Side-chain replacements in a minibinder against a TonB C-terminal domain

The target was a TonB C-terminal domain-containing protein from the Terrabacteria group.

Target sequence: MVEAPQPAPSPVLTPPVPLEQPALHPVLRATVLPGPGGLPAADQASVRGRVRLRLLIRADGTVARVDVLVSSDDPALDEAARQGLLRWRFAPARRDGVPIDAYLLLWVTFGE

Starting binder sequence: KNFDFSLSFENSPELTKKEQIEAKKWFAELILTIAKAKGLKVIEVELEWDEEEAEIKARVKFEN

The two are predicted to dock like this:
């Protein structure tokens, strides 16, 4: 009886979205500016691995836990991603305007 | 050497442009965290929001 009921999706279901950060490391700020060009088209040959993570985002916008659902086969990568995501802050998910706890599912994909 | 990263939101609707900018900043910080754990020095991170896939794509250049 513990499986959370899956209520019908609220018409105003807002997923968690990242909140404003404090000032970023200067190198990061300069690098993050939107670029004019697109990335090269990726194909299956350029994808080296991926990790699937599930974040529990609390109604107050904090990340309560991060679970690695599918490992990248590189434990150091998995752990770095997990620890990095624990520091994220979100505007919480909302159902009909009310903040709620929610899971956020992410794929982080990487290749040369 | 270039390394492509992407981050996909599986259960997220369209983000506004402001939300996309904030997500890019967080993803860039995540990339730096991963690089530090692997002993890699990041020279450049270029980020773009892909509307069709609802994902952030990043091209990362490492020293060496």
């Amino acid at each position: 009886m513990v499986e959370a009921p899956q209520p019908a999706p609220s018409p105003v279901l807002t997923p968690p979205v990242p909140l404003e950060q404090p000032a970023l490391h200067p190198v990061l700020r300069a690098t993050v500016l939107p670029g004019p060009g697109g990335l090269p088209a990726a194909d299956q040959a350029s994808v080296r691995g991926r990790v699937r993570l599930r974040l529990l985002i609390r109604a107050d916008g904090t990340v309560a836990r991060v679970d690695v659902l599918v490992s990248s086969d590189d434990p150091a990568l998995d752990e770095a991603a997990r620890q990095g995501l624990l520091r994220w802050r979100f505007a919480p998910a909302r159902r009909d305007g009310v903040p709620i706890d929610a899971y956020l599912l992410l794929w982080v994909t990487f290749g040369e | 050497k270039n390394f492509d990263f992407s981050l996909s939101f599986e259960n997220s609707p369209e983000l506004t442009k402001k939300e996309q900018i904030e997500a890019k900043k967080w993803f860039a910080e995540l990339i730096l965290t991963i690089a530090k754990a692997k002993g890699l020095k990041v020279i450049e991170v270029e980020l773009e929001w892909d509307e069709e896939e609802a994902e952030i794509k990043a091209r990362v250049k490492f020293e060496n």

Nothing here was measured; all structures and effects on binding are computed predictions.

The first design made the replacements F9L/W26Q. Binder F9 had rested on target L104 and L106, while binder W26 lay against target P18, Q21, R87, W88 and R89 and hydrogen-bonded to the L19 backbone. The pair was predicted to weaken binding greatly, so the starting binder remained the incumbent, the best design so far. No reliable complex emerged. Lost hydrophobic bulk at either site was a plausible cause.

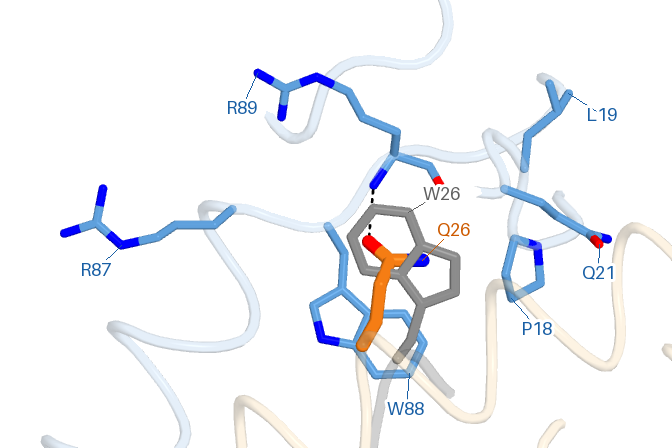
Binder W26Q, with the old side chain in gray, the new one in orange, and target P18, L19, Q21, R87, W88 and R89 in blue. Only one of the repeated predictions is pictured each time, with dashes for its possible hydrogen bonds; the text follows the consensus of the predictions, so the two can differ.

In E19N/K38R, binder E19 had touched target V17, and binder K38 had formed a salt bridge with target D74. This design was a poorer predicted binder. Both contacts survived and the arginine added a hydrogen bond to the target S46 backbone, but the binder shifted, and its W26 lost the bond to target L19. The shift may have cost more than the new bond supplied.

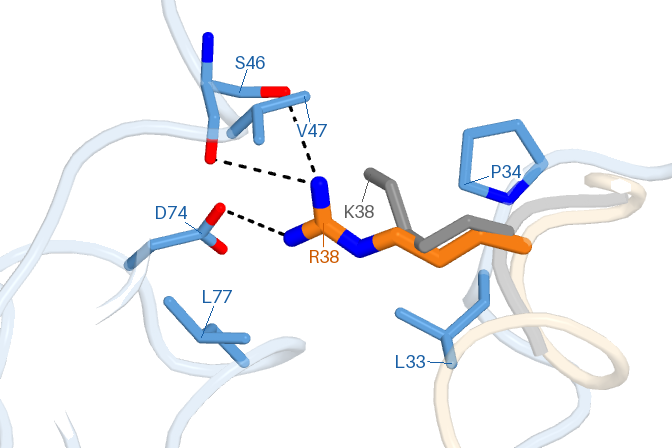
Binder K38R near target S46, D74 and L77, with the old binder laid onto the new pose.

F5M/L7M changed the binder's first strand, where F5 had met target F110 and L7 had met target W88, L106 and V108. Predicted affinity stayed about level, and the incumbent was retained. The methionines reached the same partners, suggesting that flexible nonpolar side chains could serve at both sites.

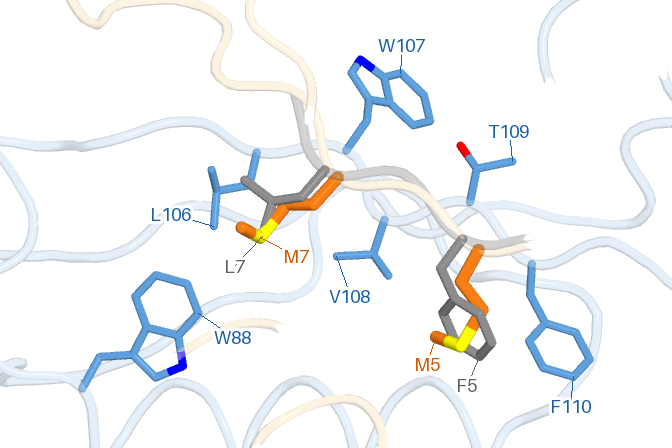
Binder F5M/L7M with target W88, L106, V108 and F110.

W26E/E29D altered the binder's helix, where W26 had lain against target P18 and W88 and E29 had only grazed target Q21, L24, L28 and R87. The change was computed to be highly unfavorable. The binder could not be placed with confidence, perhaps because a carboxylate was ill suited to the proline and tryptophan rings facing position 26.

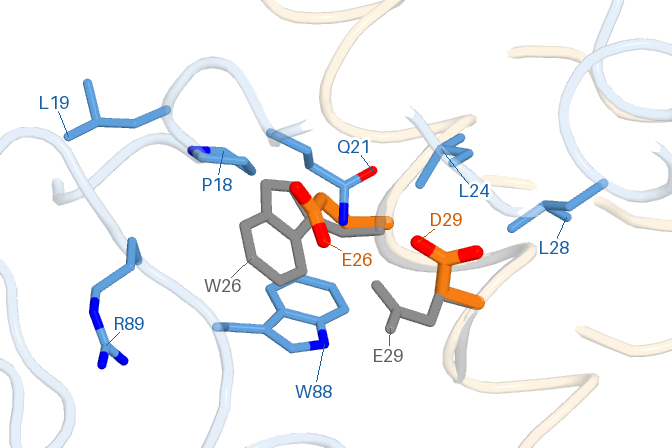
Binder W26E/E29D laid onto the earlier pose, near target P18, L24, L28 and W88.

Next came K38E/I43R. Binder K38 had paired with target D74, whereas binder I43, on the second strand, had no consistent partner. The design was expected to be a much weaker binder and gave no dependable pose. Repulsion between the new glutamate and target D74 was a reasonable guess, though the arginine could also have contributed.

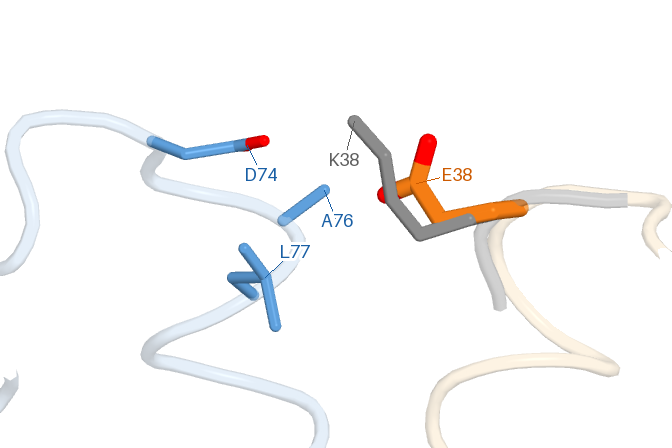
Binder K38E laid onto the earlier pose, beside target D74, A76 and L77.

Before N11E/I34W, binder loop residue N11 had hydrogen-bonded to the backbone of target Y103 and L105 and touched L104, and binder I34 had sat against target L77, A80 and A81. The replacements were expected to reduce affinity. The glutamate found no lasting contact, while the tryptophan lay on target A76 and L77 and bonded to D74. Either the lost backbone bonds or an oversized ring could have been responsible.

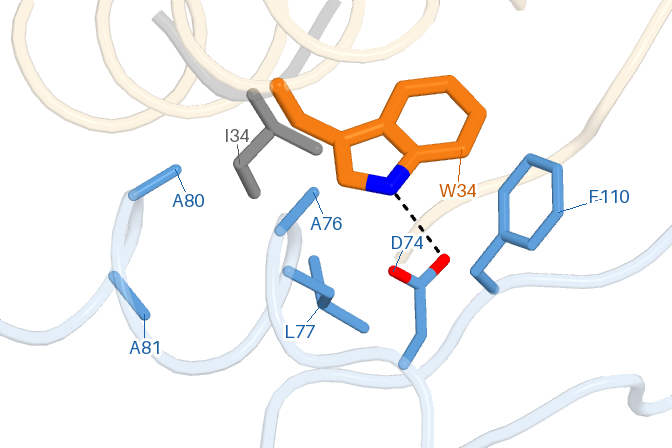
Binder I34W among target D74, A76, L77, A80 and A81.

L30K/K57D replaced binder L30, which had nestled against target A81, G84, L85 and W88, and binder K57, a third-strand residue touching target L39. Binding was predicted to weaken sharply, with no credible placement of the binder. A charge in the leucine's nonpolar site seemed the likelier cause, but it was not tested alone.

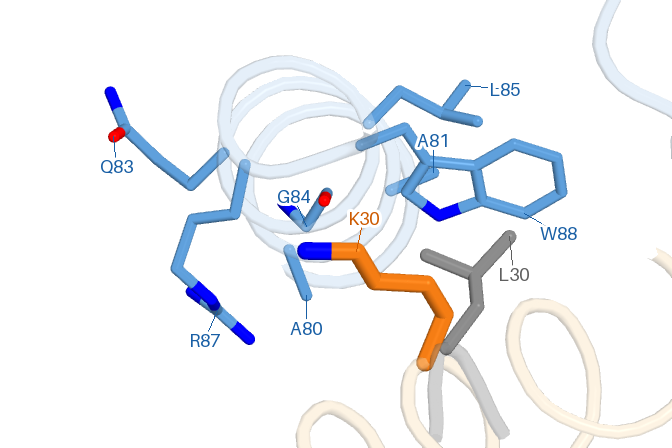
Binder L30K laid onto the earlier pose, facing target A81, G84, L85 and W88.

In L15Y/W26M, binder loop residue L15 had touched target V17, and binder W26 had spanned target P18, Q21 and R87 through R89. The pair was expected to enhance affinity, and this design became the incumbent. The tyrosine covered target V17 and P18 and hydrogen-bonded to the P16 backbone, while the methionine kept target P18, Q21 and W88. Given the glutamine and glutamate designs, position 26 appeared to need nonpolar character more than a large ring, although the gain could not be assigned to either replacement.

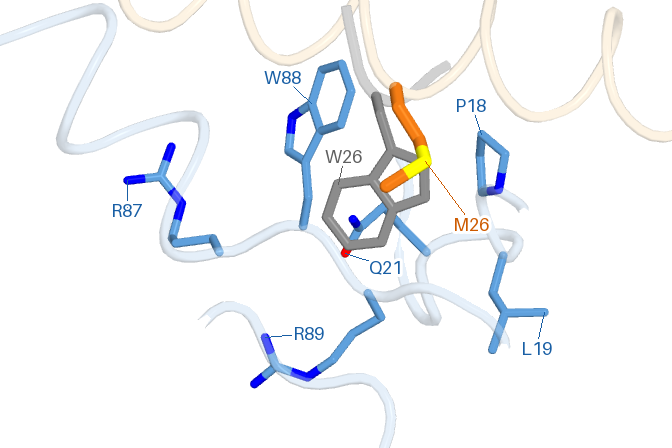
Binder W26M with target P18, Q21, R87 and W88.

Y15F/E29N removed the hydroxyl of binder Y15, which had bonded to target P16, and changed binder E29, then resting on target L24. Predicted binding was essentially unchanged, and neither replacement was kept. The phenylalanine lost the bond but still covered target V17 and P18, and the asparagine made only glancing contact. Ring packing probably mattered more than the hydroxyl.

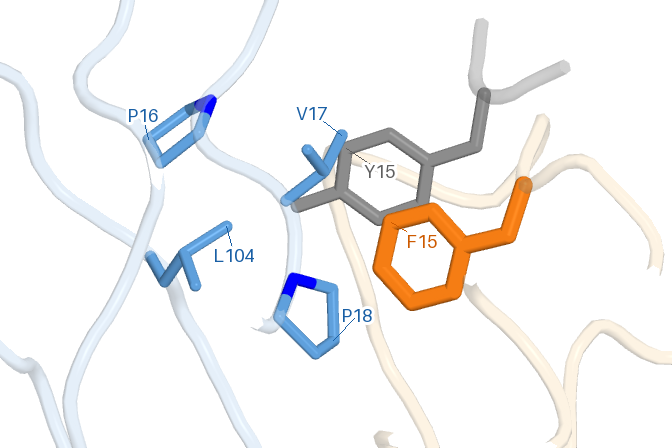
Binder Y15F beside target P16, V17 and P18.

A28M/E29D changed neighbors on the binder helix that had touched target L28 and L24, respectively. The result was computed to be unfavorable. The methionine met target V27, the aspartate scarcely reached the target, and the binder moved, giving up contacts with target P15, P18 and G84. Extra bulk at position 28 may have displaced the helix, or aspartate, a poor helix former, may have unsettled it.

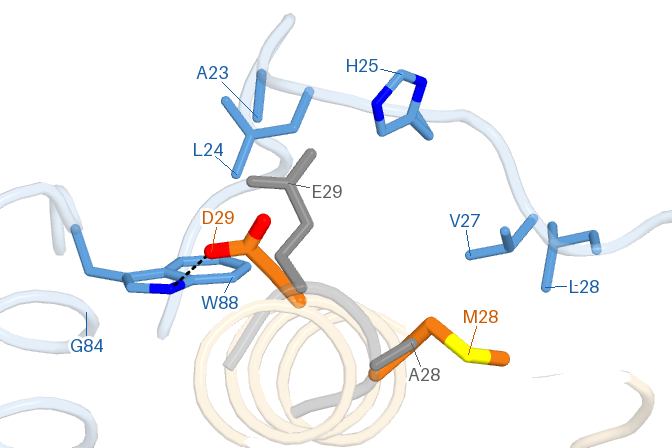
Binder A28M/E29D near target L24, V27, L28 and W88.

D4Y/S8T lay on the binder's first strand, where D4 and S8 had made backbone hydrogen bonds with target G111 and W107. This design was a better predicted binder and became the incumbent, carrying L15Y/W26M with it. Both backbone pairings persisted, and the tyrosine settled against target P40, A42 and A45. Binder S6 gained a bond to the target A42 backbone, and binder K1 a salt bridge with target E112. Covering that nonpolar patch probably helped, as might threonine's preference for strands.

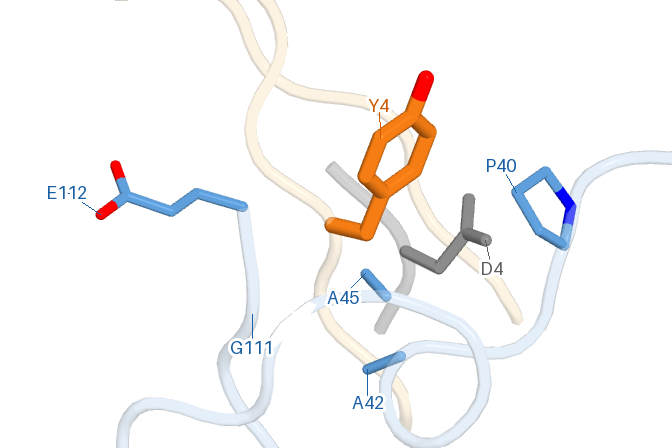
Binder D4Y with target P40, A42, A45 and G111.

For N11V/T33E, binder N11 by then only brushed target L104, while binder T33 touched target A80 and hydrogen-bonded to R87. The replacements were expected to reduce affinity substantially. The glutamate formed a salt bridge with target R87, but the valine had no stable partner, and the binder shifted, parting its Y4 from target A42 and its F9 from target L104. Asparagine may have supported a loop shape that branched valine could not.

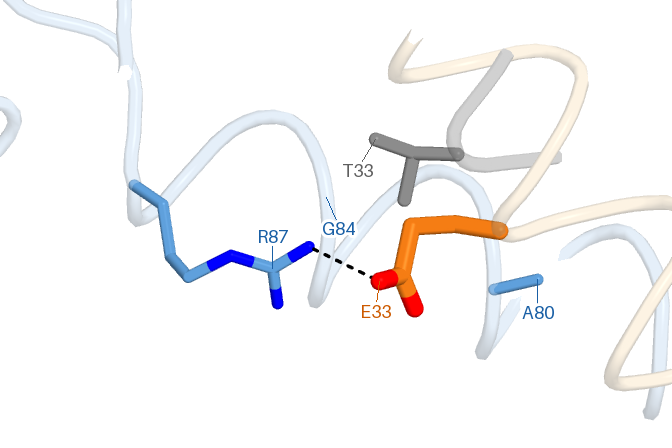
Binder T33E beside target A80, G84 and R87.

F5M/V45I involved binder F5, against target F110, and binder V45, a second-strand residue just reaching target T31 and V32. The pair was computed to be roughly neutral and was not adopted. The methionine kept its partner, and the isoleucine's backbone bonded to target T31 and L33. Packing lost elsewhere may have offset this added strand pairing.

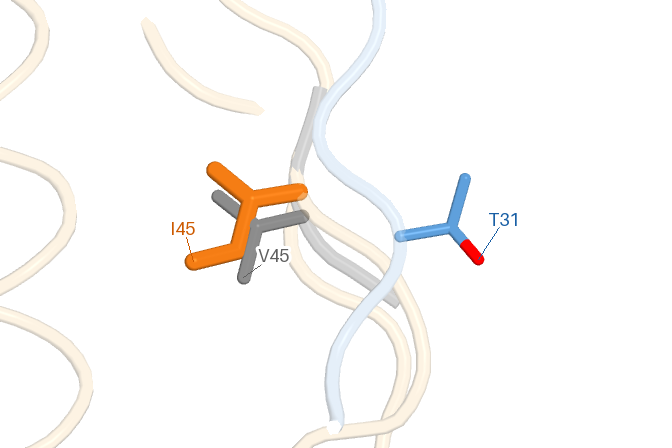
Binder V45I next to target T31.

In T33E/E46Q, binder T33 had bonded to target R87, and binder E46, on the second strand, had leaned on target L39. Affinity was expected to remain about the same, so the incumbent stood. The new glutamate formed a salt bridge with target R87, and the glutamine made only faint contact. Tolerance of T33E here pointed to N11V as the likelier cause of the earlier loss.

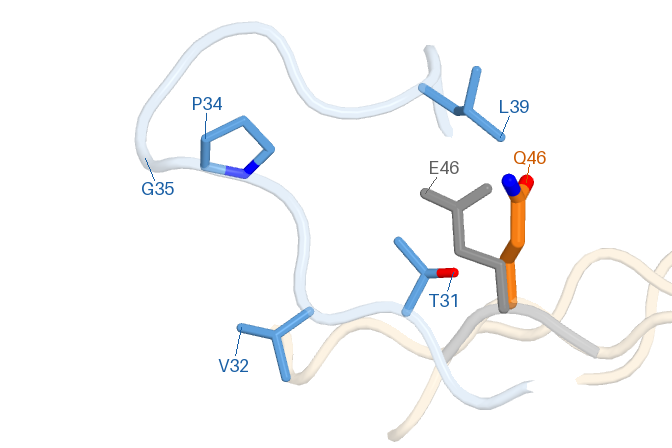
Binder E46Q near target T31, P34 and L39.

V45I/E46Q combined the second-strand replacements, at binder sites that had skimmed target T31 and V32 and rested on target L39, respectively. The design was a comparable predicted binder and was set aside. Backbone bonds to target T31 and L33 appeared again, and the contacts did not clearly explain why they brought no benefit.

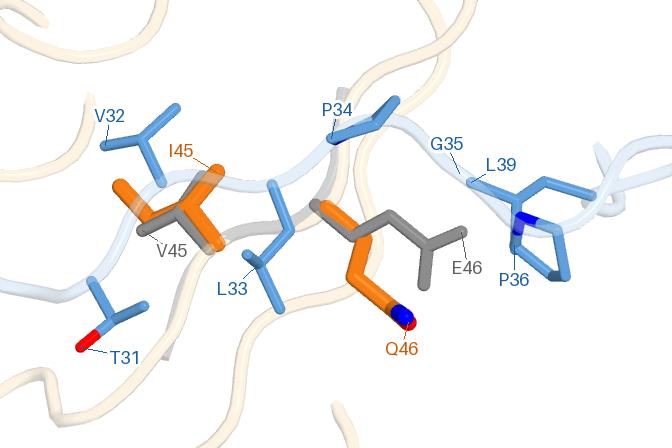
Binder V45I/E46Q with target T31, V32, L33 and L39.

L7E/E29M replaced binder L7, which lay on target L106, and binder E29, which by then touched target W88. It was a far poorer predicted binder. The glutamate still faced target L106, and the methionine met target G84 and W88, but hydrogen bonds to target A42 and R87 disappeared. Since methionine had been tolerated at position 7, burying a charge there was the leading explanation.

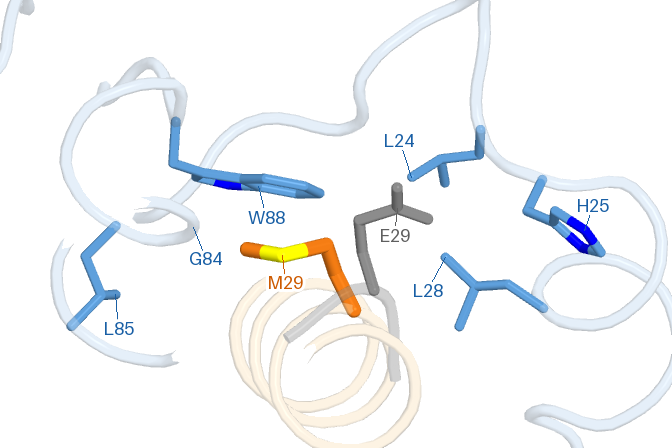
Binder E29M among target L24, L28, G84 and W88.

In K1G/V45I, the binder's terminal K1 had formed a salt bridge with target E112, and binder V45 had lightly contacted target T31 and V32. Little change in binding was predicted, and the incumbent stayed. Glycine gave up the bridge, while the isoleucine again paired with the target backbone. The exposed terminal charge seemed dispensable.

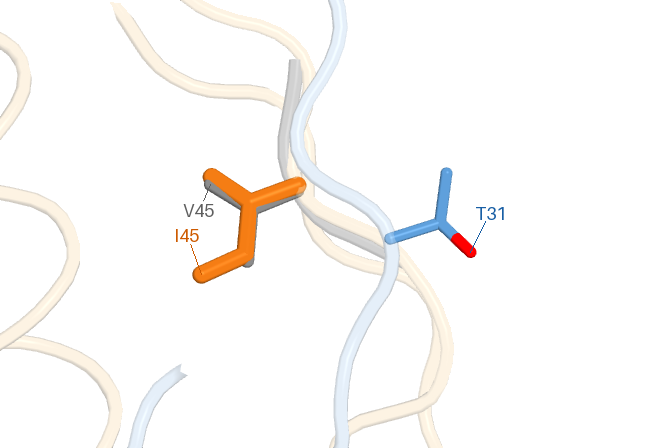
Binder V45I alongside target T31.

K1R/E10F changed binder K1, the partner of target E112, and binder loop residue E10, which had formed a salt bridge with target R52, lain against L105 and W107, and hydrogen-bonded to both. The design was expected to be a far weaker binder. Phenylalanine preserved the packing and the backbone bond to target L105 but lost the R52 bridge and the W107 bond. Arginine kept target E112 but approached the like-charged target R48. Losing the glutamate's polar contacts was the probable cause, though repulsion may have added to it.

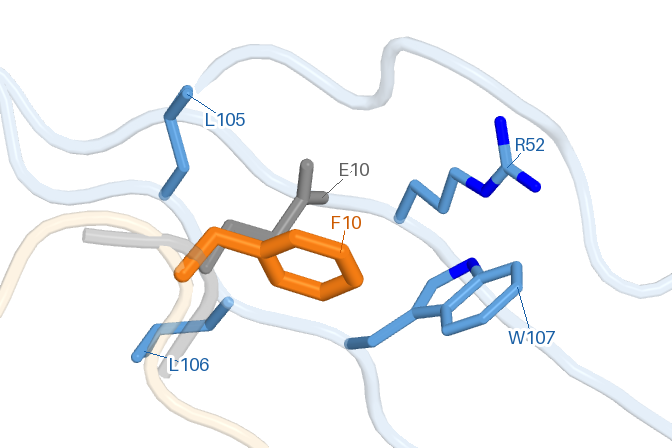
Binder E10F with target R52, L105 and W107.

K1G/K25D replaced binder lysines that had formed salt bridges with target E112 and E20, respectively. The effect was computed to be about neutral, and the pair was not carried forward. Both bridges vanished, and the aspartate only grazed target L24. These surface ion pairs probably contributed little.

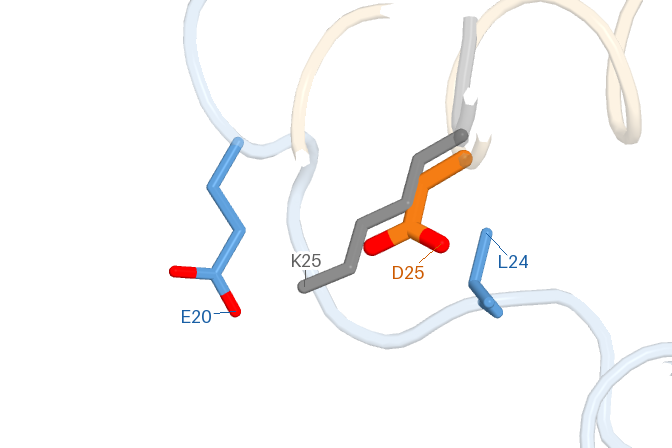
Binder K25D near target E20 and L24.

The best design overall carried D4Y/S8T/L15Y/W26M. It was expected to be a much stronger binder than the start, and its interface was predicted with confidence.

Final binder sequence: KNFYFSLTFENSPEYTKKEQIEAKKMFAELILTIAKAKGLKVIEVELEWDEEEAEIKARVKFEN

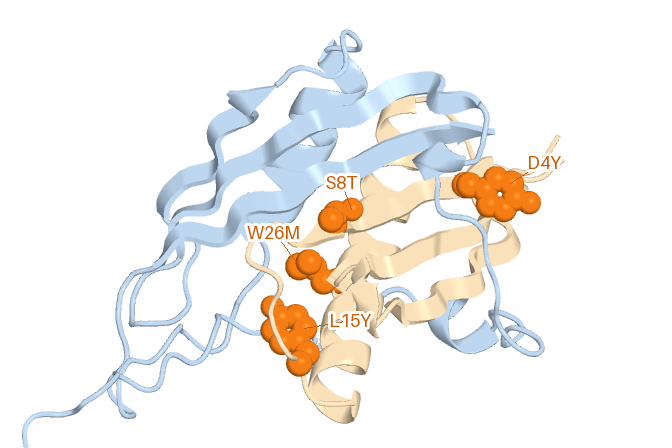
The final complex, with the target in pale blue, the binder in pale orange, and side chains that differ from the start as orange spheres.

The predictions favored a binder strand paired with the target backbone from L105 to G111, with nonpolar side chains at binder positions 5, 7 and 9. They also favored aromatic rings at binder position 4, over target P40, A42 and A45, and position 15, over target V17 and P18, though each arrived with a second replacement. On the binder helix, they preferred nonpolar residues at 26 and 30, facing the target surface around L85 and W88. The polar binder residues that seemed worth keeping were E10 opposite target R52 and W107, N11 in the loop, and K38 opposite target D74.

Designs fared worse in the predictions when they included charge at binder position 7, 26 or 30, glutamine at 26, added bulk at 28 or 34, or a replacement of E10, N11 or K38, all judged from paired changes. The salt bridges from binder K1 and K25 and extra backbone pairing along the second strand made little predicted difference.